# Editing a nanobody against an anti-sigma factor antagonist

Our target is an anti-sigma factor antagonist from Streptomycetaceae: MPEYALTIEVRTRPVGVTVVALAGELDHHTAPRLHRAVERTAEDLPLVLDLTRLGFCDSVGVAELLFAFRRTRAAGTSLALAGTSPDLGRLLAMAGVDGLLPSHDTVDAAVGALHRGG

Here is the starting nanobody, numbered sequentially like the target: QLQLVETGGGLVKPGGSLRLSCVVSGFLSRYDYLAWVRQAPGKELEWVSSIILLFNIKYYEDSVKGRFTISTDNAKNTLYLQMSSLKPEDTAVYYCARLNLLDPDSDYWGQGTQVTVSS

Co-folded model of the target and the binder:
Amino acid sequence: MPEYALTIEVRTRPVGVTVVALAGELDHHTAPRLHRAVERTAEDLPLVLDLTRLGFCDSVGVAELLFAFRRTRAAGTSLALAGTSPDLGRLLAMAGVDGLLPSHDTVDAAVGALHRGG
Amino acid sequence: QLQLVETGGGLVKPGGSLRLSCVVSGFLSRYDYLAWVRQAPGKELEWVSSIILLFNIKYYEDSVKGRFTISTDNAKNTLYLQMSSLKPEDTAVYYCARLNLLDPDSDYWGQGTQVTVSS
């Protein structure tokens, strides 16, 4: 079933950064699950979206990334991406938001960037 | 300019139609998230429908899907809700809201317009 094409794992690192890891497909059918998962995370912690195992992301998926970004901005914290695909990178650039959603090659790099920057 | 102005409410019989309008002061941004939210007497606010202008993504609450249509006219900075096949349970004050995906400090709400569906 399409809504089960996304696996979400949530983990808070000891340094005080939440990592939400996605595997599979992020689209119209699965985006609501990501939305709910992010809403359940601590608002006062920086957030890494680990996309290293994400095989597909369309415009609805990008909208969910932006909702997560907006939530971190509203709480005075920050968001980073880990492991954006070339296709996702192009989609973010087309939307004009690639500079707002910094991407790192690894989860550890993204966590380190958010921990140092606050 | 911090104003959203809803119009188009009124009294209508079950099965009827209404078109709500929300004029947004200033310009609509492609990063805007525009929504209709309603509050029935004695009830909590209920999200009805929304649109993300960046990708023209439209969302509907299950009970209105197929009966309501959200749209915008960007030249007029106007958000619409076309309501058809109206039911008594659609009776509520309908509010429009403008949120920006990039700037959470720019949220605006209208004053609301009353929709009454009654025989």

Every structure here, and every gain, loss or tie in binding, is computed rather than measured.

## Isoleucine in place of Leu28

We begin in the binder's CDR1 loop, with isoleucine in place of Leu28. The predicted effect on binding is negative. Neither side chain makes lasting contact with the target, so the contacts don't explain the loss. We stay with the starting design.

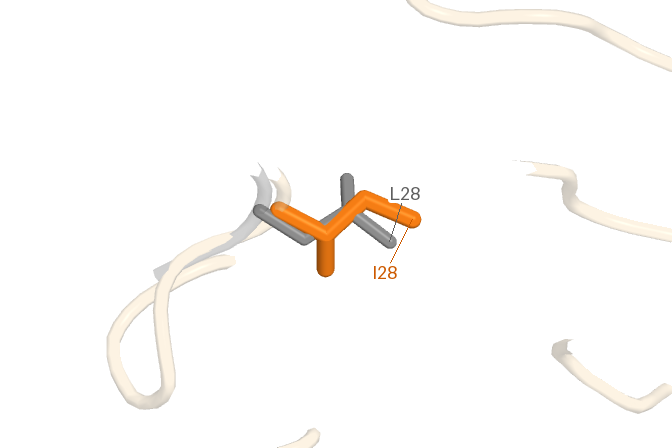
Isoleucine (orange) in place of Leu28 (gray), with no target residue (blue in other close-ups) near enough to draw. In every panel, a dashed line is a polar contact in that particular model; the text goes by what most predictions agree on, which may be fewer bonds.

## Tryptophan in place of Tyr31

If we put tryptophan in place of Tyr31, also in CDR1, the running best is expected to remain the better binder by far. The tyrosine hydrogen-bonds to the backbone of target Ala95 and rests against target Val97. With tryptophan, the binder cannot be placed reliably, perhaps because the double ring is too large here.

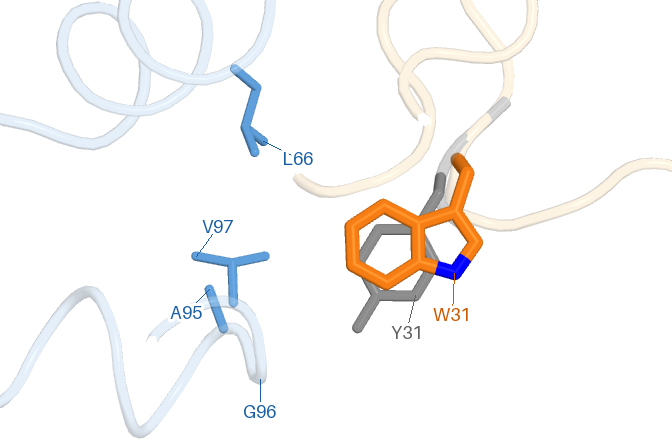
Tryptophan in place of Tyr31, with target Leu66, Ala95, Gly96 and Val97.

## Phenylalanine in place of Leu101

Over in CDR3, phenylalanine in place of Leu101 leaves the binder's predicted hold tighter. Both residues lie against target Leu66 and Phe67, but a broad ring may cover that hydrophobic patch better. Elsewhere, binder Tyr33 now meets and hydrogen-bonds to target Arg70, while binder Leu99 loses its packing there. Binder Tyr31 reaches target Leu100 and gives up its bond to target Ala95. We carry Phe101 forward.

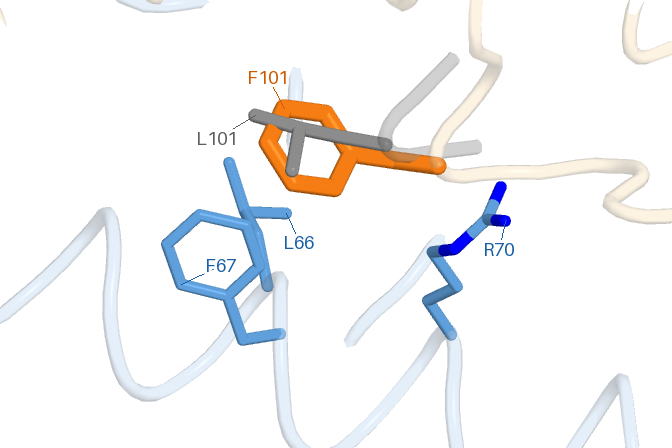
Phenylalanine in place of Leu101, with target Leu66, Phe67 and Arg70.

## Isoleucine in place of Tyr31

Back in CDR1, the computed verdict on isoleucine in place of Tyr31 is reduced binding. In the running best, the tyrosine touches target Val97 and Leu100 and hydrogen-bonds to the backbone of target Gly96. Isoleucine keeps only the Leu100 contact, which suggests that a shorter, branched side chain cannot span this surface.

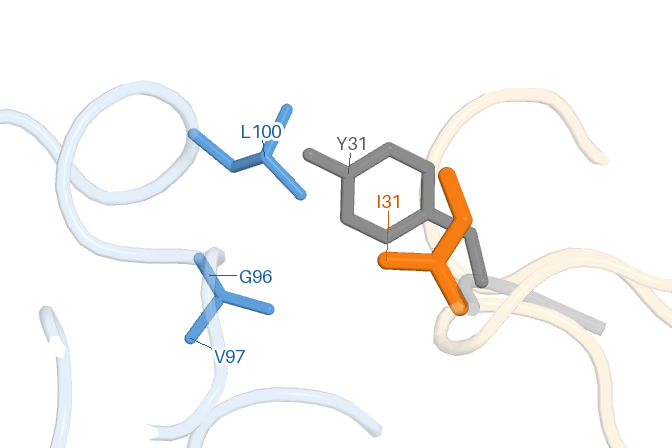
Isoleucine in place of Tyr31, with target Gly96, Val97 and Leu100.

## Tyrosine in place of Asp107

In the variant with tyrosine in place of Asp107, in CDR3, the modelled hold is much weaker. Aspartate forms a salt bridge with target Arg70, whereas the uncharged tyrosine only grazes it. Binder Tyr33 loses its grip on that arginine too, and binder Tyr31 leaves target Leu100. Binder Leu99 returns to the arginine, but that apparently cannot replace a charge pair.

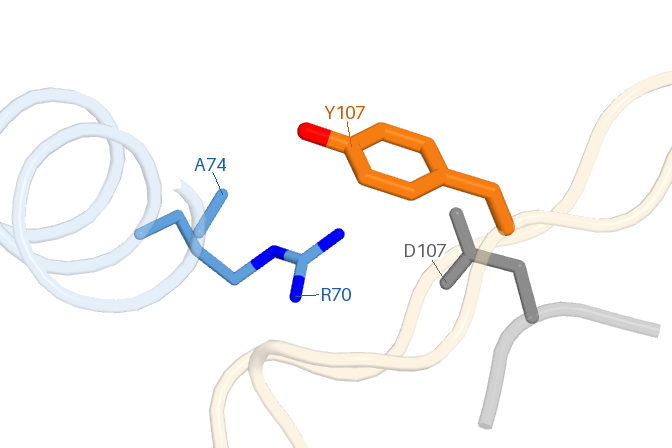
Tyrosine in place of Asp107, with target Arg70 and Ala74.

## Valine in place of Phe101

Now take valine in place of Phe101, in CDR3. The prediction classes it as strongly affinity-reducing. Phenylalanine covers both Leu66 and Phe67 on the target helix, while valine reaches only Leu66. Both side chains are hydrophobic, so the likely problem is reach.

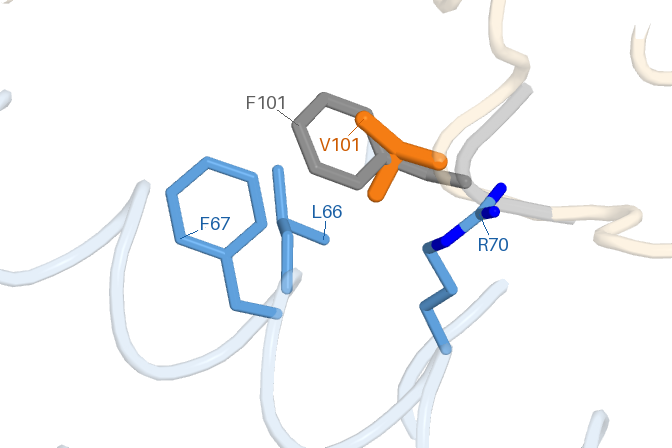
Valine in place of Phe101, with target Leu66, Phe67 and Arg70.

## Tyrosine in place of Ile52 and isoleucine in place of Phe101

This trial pairs tyrosine in place of Ile52, in CDR2, with isoleucine in place of Phe101, in CDR3. Their predicted effect on binding is strongly negative. Both original residues touch target Phe67, and Phe101 also touches target Leu66. The variant gives no trustworthy arrangement of the complex, and we cannot divide the blame between the edits.

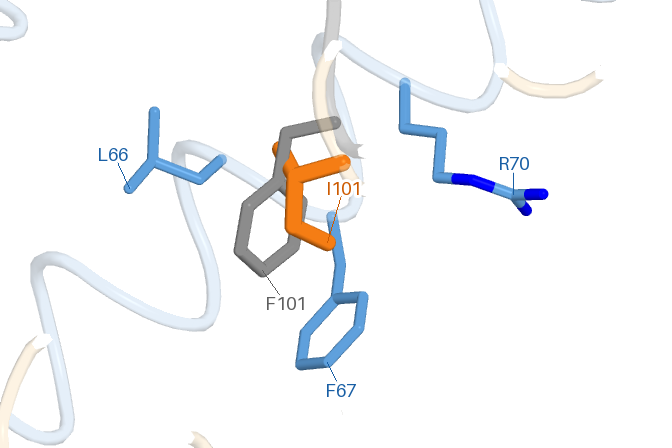
Isoleucine in place of Phe101, with target Leu66, Phe67 and Arg70.

## Phenylalanine in place of Ile52

If phenylalanine in place of Ile52 goes ahead alone, the running best is predicted to stay well in front as a binder. Isoleucine sits against target Phe67, but the variant's position is too uncertain for us to read contacts. A ring may simply crowd this spot, which would also fit the trial with tyrosine here.

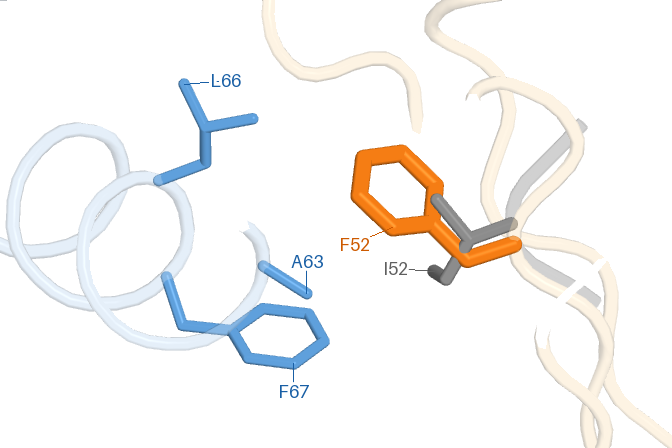
Phenylalanine in place of Ile52, with target Ala63, Leu66 and Phe67.

## Valine in place of Ile52

At the same CDR2 position, valine in place of Ile52 leaves the modelled hold tighter. Valine is one carbon smaller, branches in the same way and still meets target Phe67. The contacts alone don't explain the gain, but alongside the aromatic variants it suggests that space here is limited. Val52 joins Phe101 in the running best.

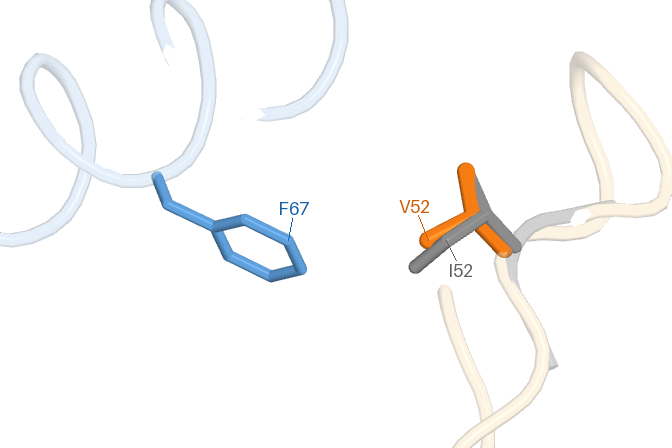
Valine in place of Ile52, with target Phe67.

## Asparagine in place of Phe101

For asparagine in place of Phe101, in CDR3, the computed verdict is greatly reduced binding. We go from a ring lying against target Leu66 and Phe67 to a complex that cannot be modelled with confidence. A small polar amide is presumably a poor partner for those oily side chains.

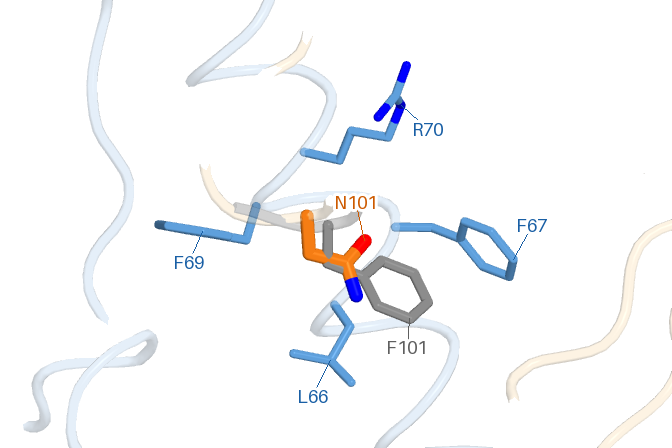
Asparagine in place of Phe101, with target Leu66, Phe67, Phe69 and Arg70.

## Tryptophan in place of Phe55

In the variant with tryptophan in place of Phe55, in CDR2, the predicted hold is weaker. Phenylalanine nestles among target Ser59, Val62, Ala63 and Ala95, and tryptophan keeps all but Ala63. Meanwhile binder Tyr31 loses target Leu100, and binder Leu99 gains target Arg70. The larger ring may sit less snugly and shift the binder.

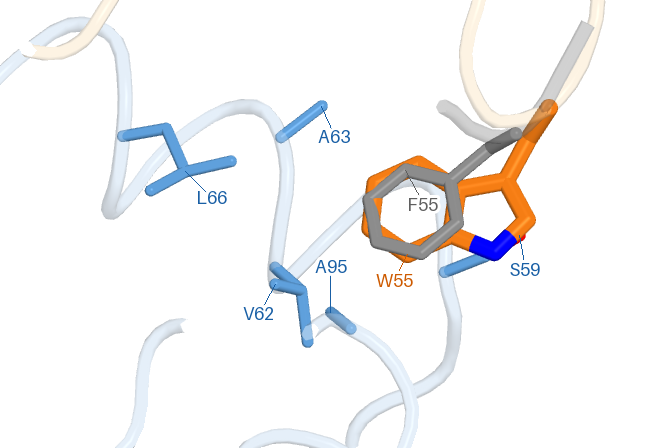
Tryptophan in place of Phe55, with target Ser59, Val62, Ala63, Leu66 and Ala95.

## Leucine in place of Pro104

Next comes leucine in place of Pro104, in CDR3, which the prediction classes as sharply affinity-reducing. Either residue contacts target Arg70, Arg73 and Ala74. Nearby, though, the backbone of binder Leu102 loses its hydrogen bond to target Arg73, while binder Leu99 gains contact with target Arg70. Proline restricts the backbone, so it may be holding this loop in a useful shape.

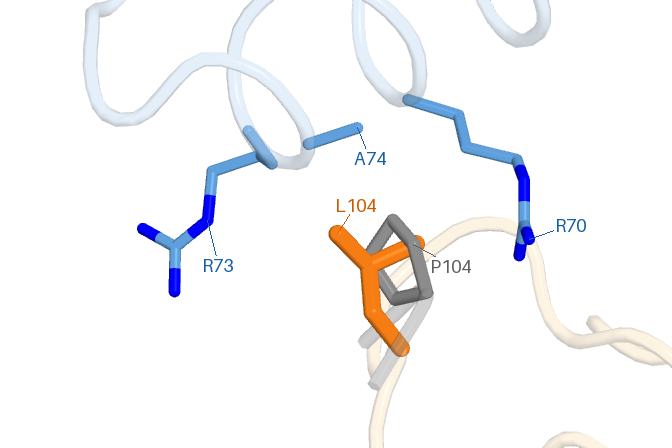
Leucine in place of Pro104, with target Arg70, Arg73 and Ala74.

## Tyrosine in place of Leu54

In CDR2, the computed effect of tyrosine in place of Leu54 on binding is strongly negative. Leucine only brushes target Leu66, Ala95 and Val97. Tyrosine presses against target Ala95 and hydrogen-bonds to the backbone of target Met94, and binder Leu99 picks up target Arg70. These contacts don't explain the loss, and they remind us that an added hydrogen bond need not improve a design.

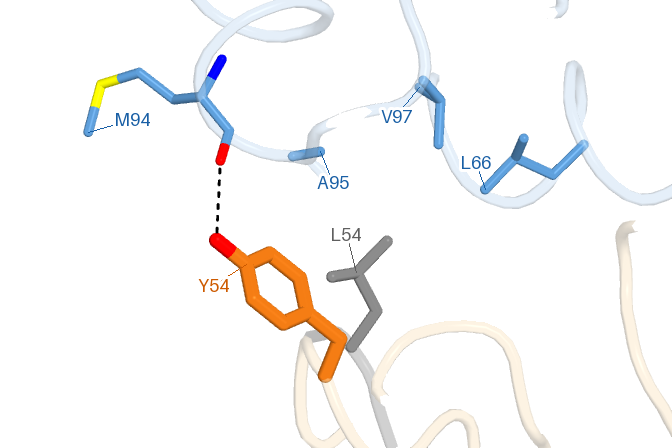
Tyrosine in place of Leu54, with target Leu66, Met94, Ala95 and Val97.

## Alanine in place of Pro104

If we put alanine in place of Pro104, the running best is expected to remain the better binder. Alanine keeps the contacts with target Arg70 and Ala74 but loses Arg73, and binder Leu99 again settles against target Arg70. The penalty is milder than with leucine. Since a smaller and a larger residue both fall short, proline's compact, rigid ring is probably what suits this part of CDR3.

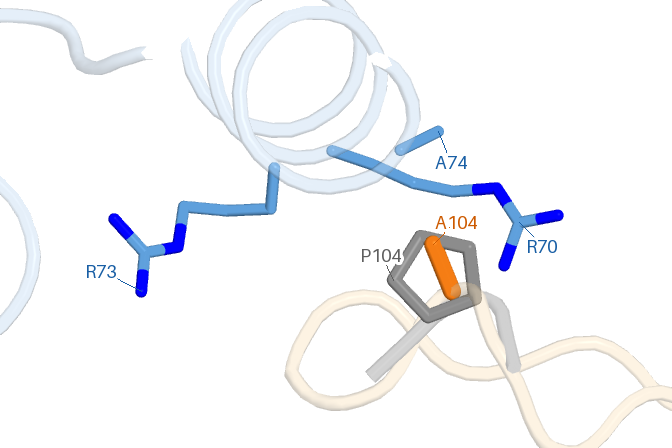
Alanine in place of Pro104, with target Arg70, Arg73 and Ala74.

## Lysine in place of Arg30 and leucine in place of Phe101

Together, lysine in place of Arg30, in CDR1, and leucine in place of Phe101, in CDR3, leave the predicted hold about as it was. Arginine skims target Ala95 and Gly96, and lysine skims only Ala95. Leucine retains the contacts with target Leu66 and Phe67.

Elsewhere, binder Tyr31 trades target Leu100 for a hydrogen bond to the backbone of target Ala95. Binder Leu99 gains target Arg70, and binder Leu102 loses its bond to target Arg73. Leucine trailed phenylalanine earlier, so lysine or the now-present Val52 might compensate, but we can't tell. Neither edit is kept.

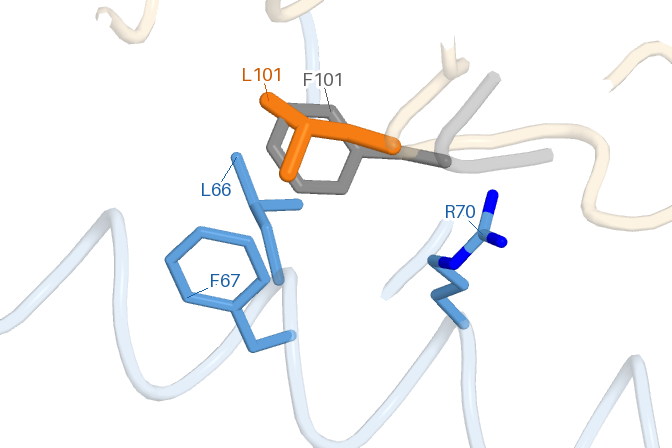
Leucine in place of Phe101, with target Leu66, Phe67 and Arg70.

## Phenylalanine in place of both Tyr31 and Leu99

Now we combine phenylalanine in place of Tyr31, in CDR1, with phenylalanine in place of Leu99, in CDR3. The computed verdict is improved binding. Lacking the hydroxyl, Phe31 stays against target Val97 but loses the hydrogen bond to target Gly96 and the contact with target Leu100. Binder Leu102 also leaves target Phe69.

Where Leu99 hardly reaches target Arg70, Phe99 lies against it. Aromatic rings often pair well with arginine, which could explain the gain, but neither edit is tested alone. Both enter the running best.

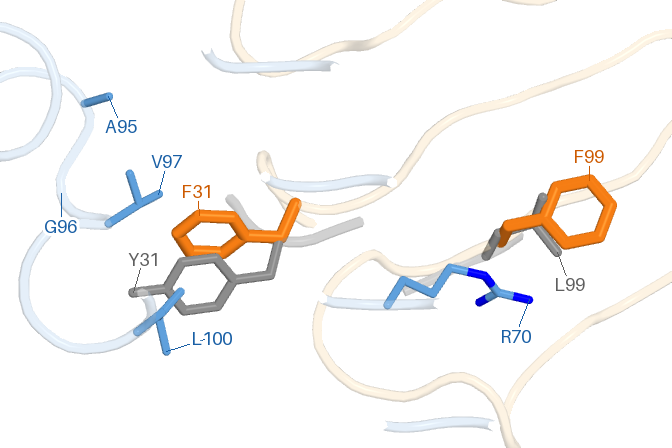
Phenylalanine in place of both Tyr31 and Leu99, with target Arg70, Ala95, Gly96, Val97 and Leu100.

## Glycine in place of Phe99

In the variant with glycine in place of Phe99, the modelled hold is far weaker. The ring's contact with target Arg70 disappears, and glycine finds no consistent partner on the target. Removing the side chain probably leaves a gap, and it may also make CDR3 too flexible.

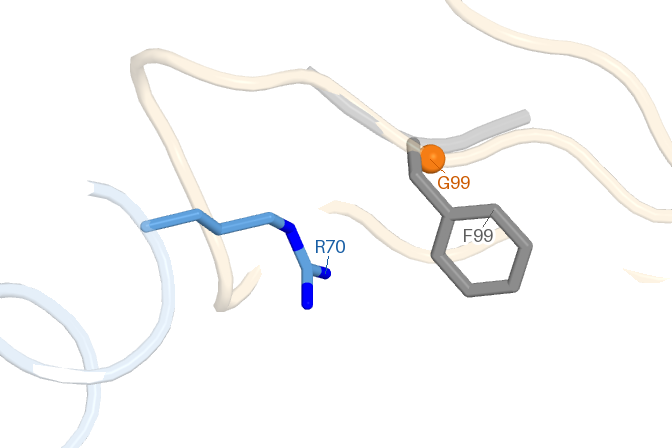
Glycine in place of Phe99, with target Arg70.

## Tyrosine in place of Arg30

In CDR1, tyrosine in place of Arg30 is predicted to be affinity-reducing. In the current running best, the arginine hydrogen-bonds to the backbone of target Ala95, whereas tyrosine makes only glancing contact there. A long, flexible hydrogen-bond donor may reach that backbone more easily than a stiff ring. We keep Arg30.

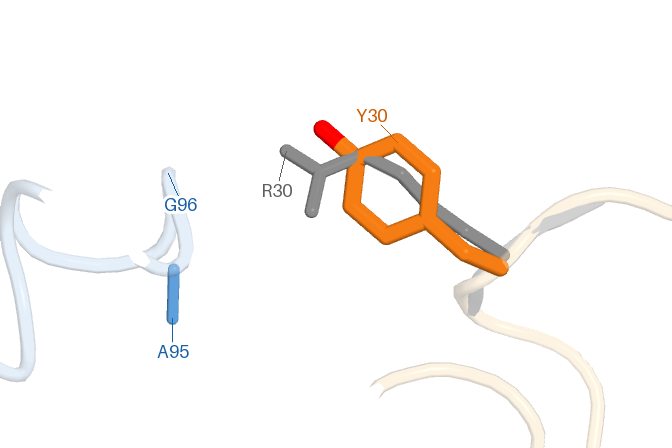
Tyrosine in place of Arg30, with target Ala95 and Gly96.

## Phe31, Val52, Phe99 and Phe101 together

That brings us to the best design overall: QLQLVETGGGLVKPGGSLRLSCVVSGFLSRFDYLAWVRQAPGKELEWVSSIVLLFNIKYYEDSVKGRFTISTDNAKNTLYLQMSSLKPEDTAVYYCARFNFLDPDSDYWGQGTQVTVSS

It carries valine in place of Ile52 and phenylalanine in place of Tyr31, Leu99 and Leu101. It is predicted to bind far better than the starting nanobody, and its interface is modelled with confidence.

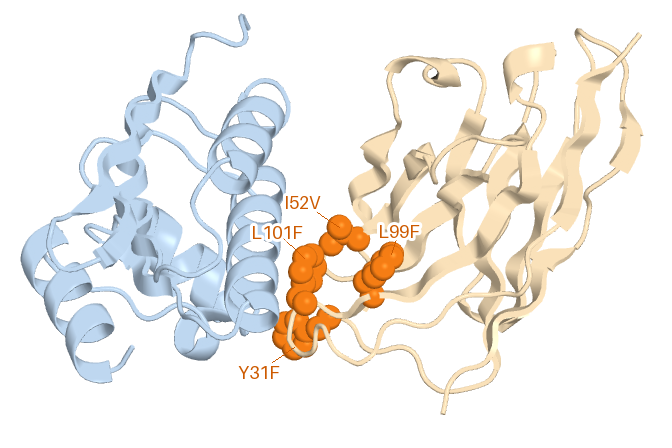
The whole final complex, with the target pale blue, the binder pale orange and the side chains that differ from the start as orange spheres.

So what does this target want? The predictions favor well-fitted hydrophobic cover for its helical Leu66 and Phe67. That means phenylalanine at binder position 101, with leucine the nearest alternative, and a small valine at 52. Binder Tyr33 and Tyr59 add to the cover of target Phe67.

Around target Arg70, they favor a negative charge at binder position 107, the ring and hydrogen bond of binder Tyr33, and a substantial side chain at 99, phenylalanine in our best design. The backbones of binder Asn100 and Leu102 bond to target Arg70 and Arg73 respectively, and proline is the preferred residue at binder position 104.

Toward target Ala95 and Val97, they favor a single aromatic ring at binder position 31 and arginine, or possibly lysine, at 30. Binder Phe55 links target Ala95 to target Ser59 and Val62, with binder Ile57 alongside on target Val60.

On the binder, the predictions argue against rings at 52, tyrosine at 30, 54 or 107, tryptophan at 31 or 55, and isoleucine at 28 or 31. They also disfavor glycine at 99, small or polar residues at 101, and leucine or alanine at 104. Throughout, they favor matching each side chain's size and chemistry to its site over simply adding bulk or hydrogen bonds.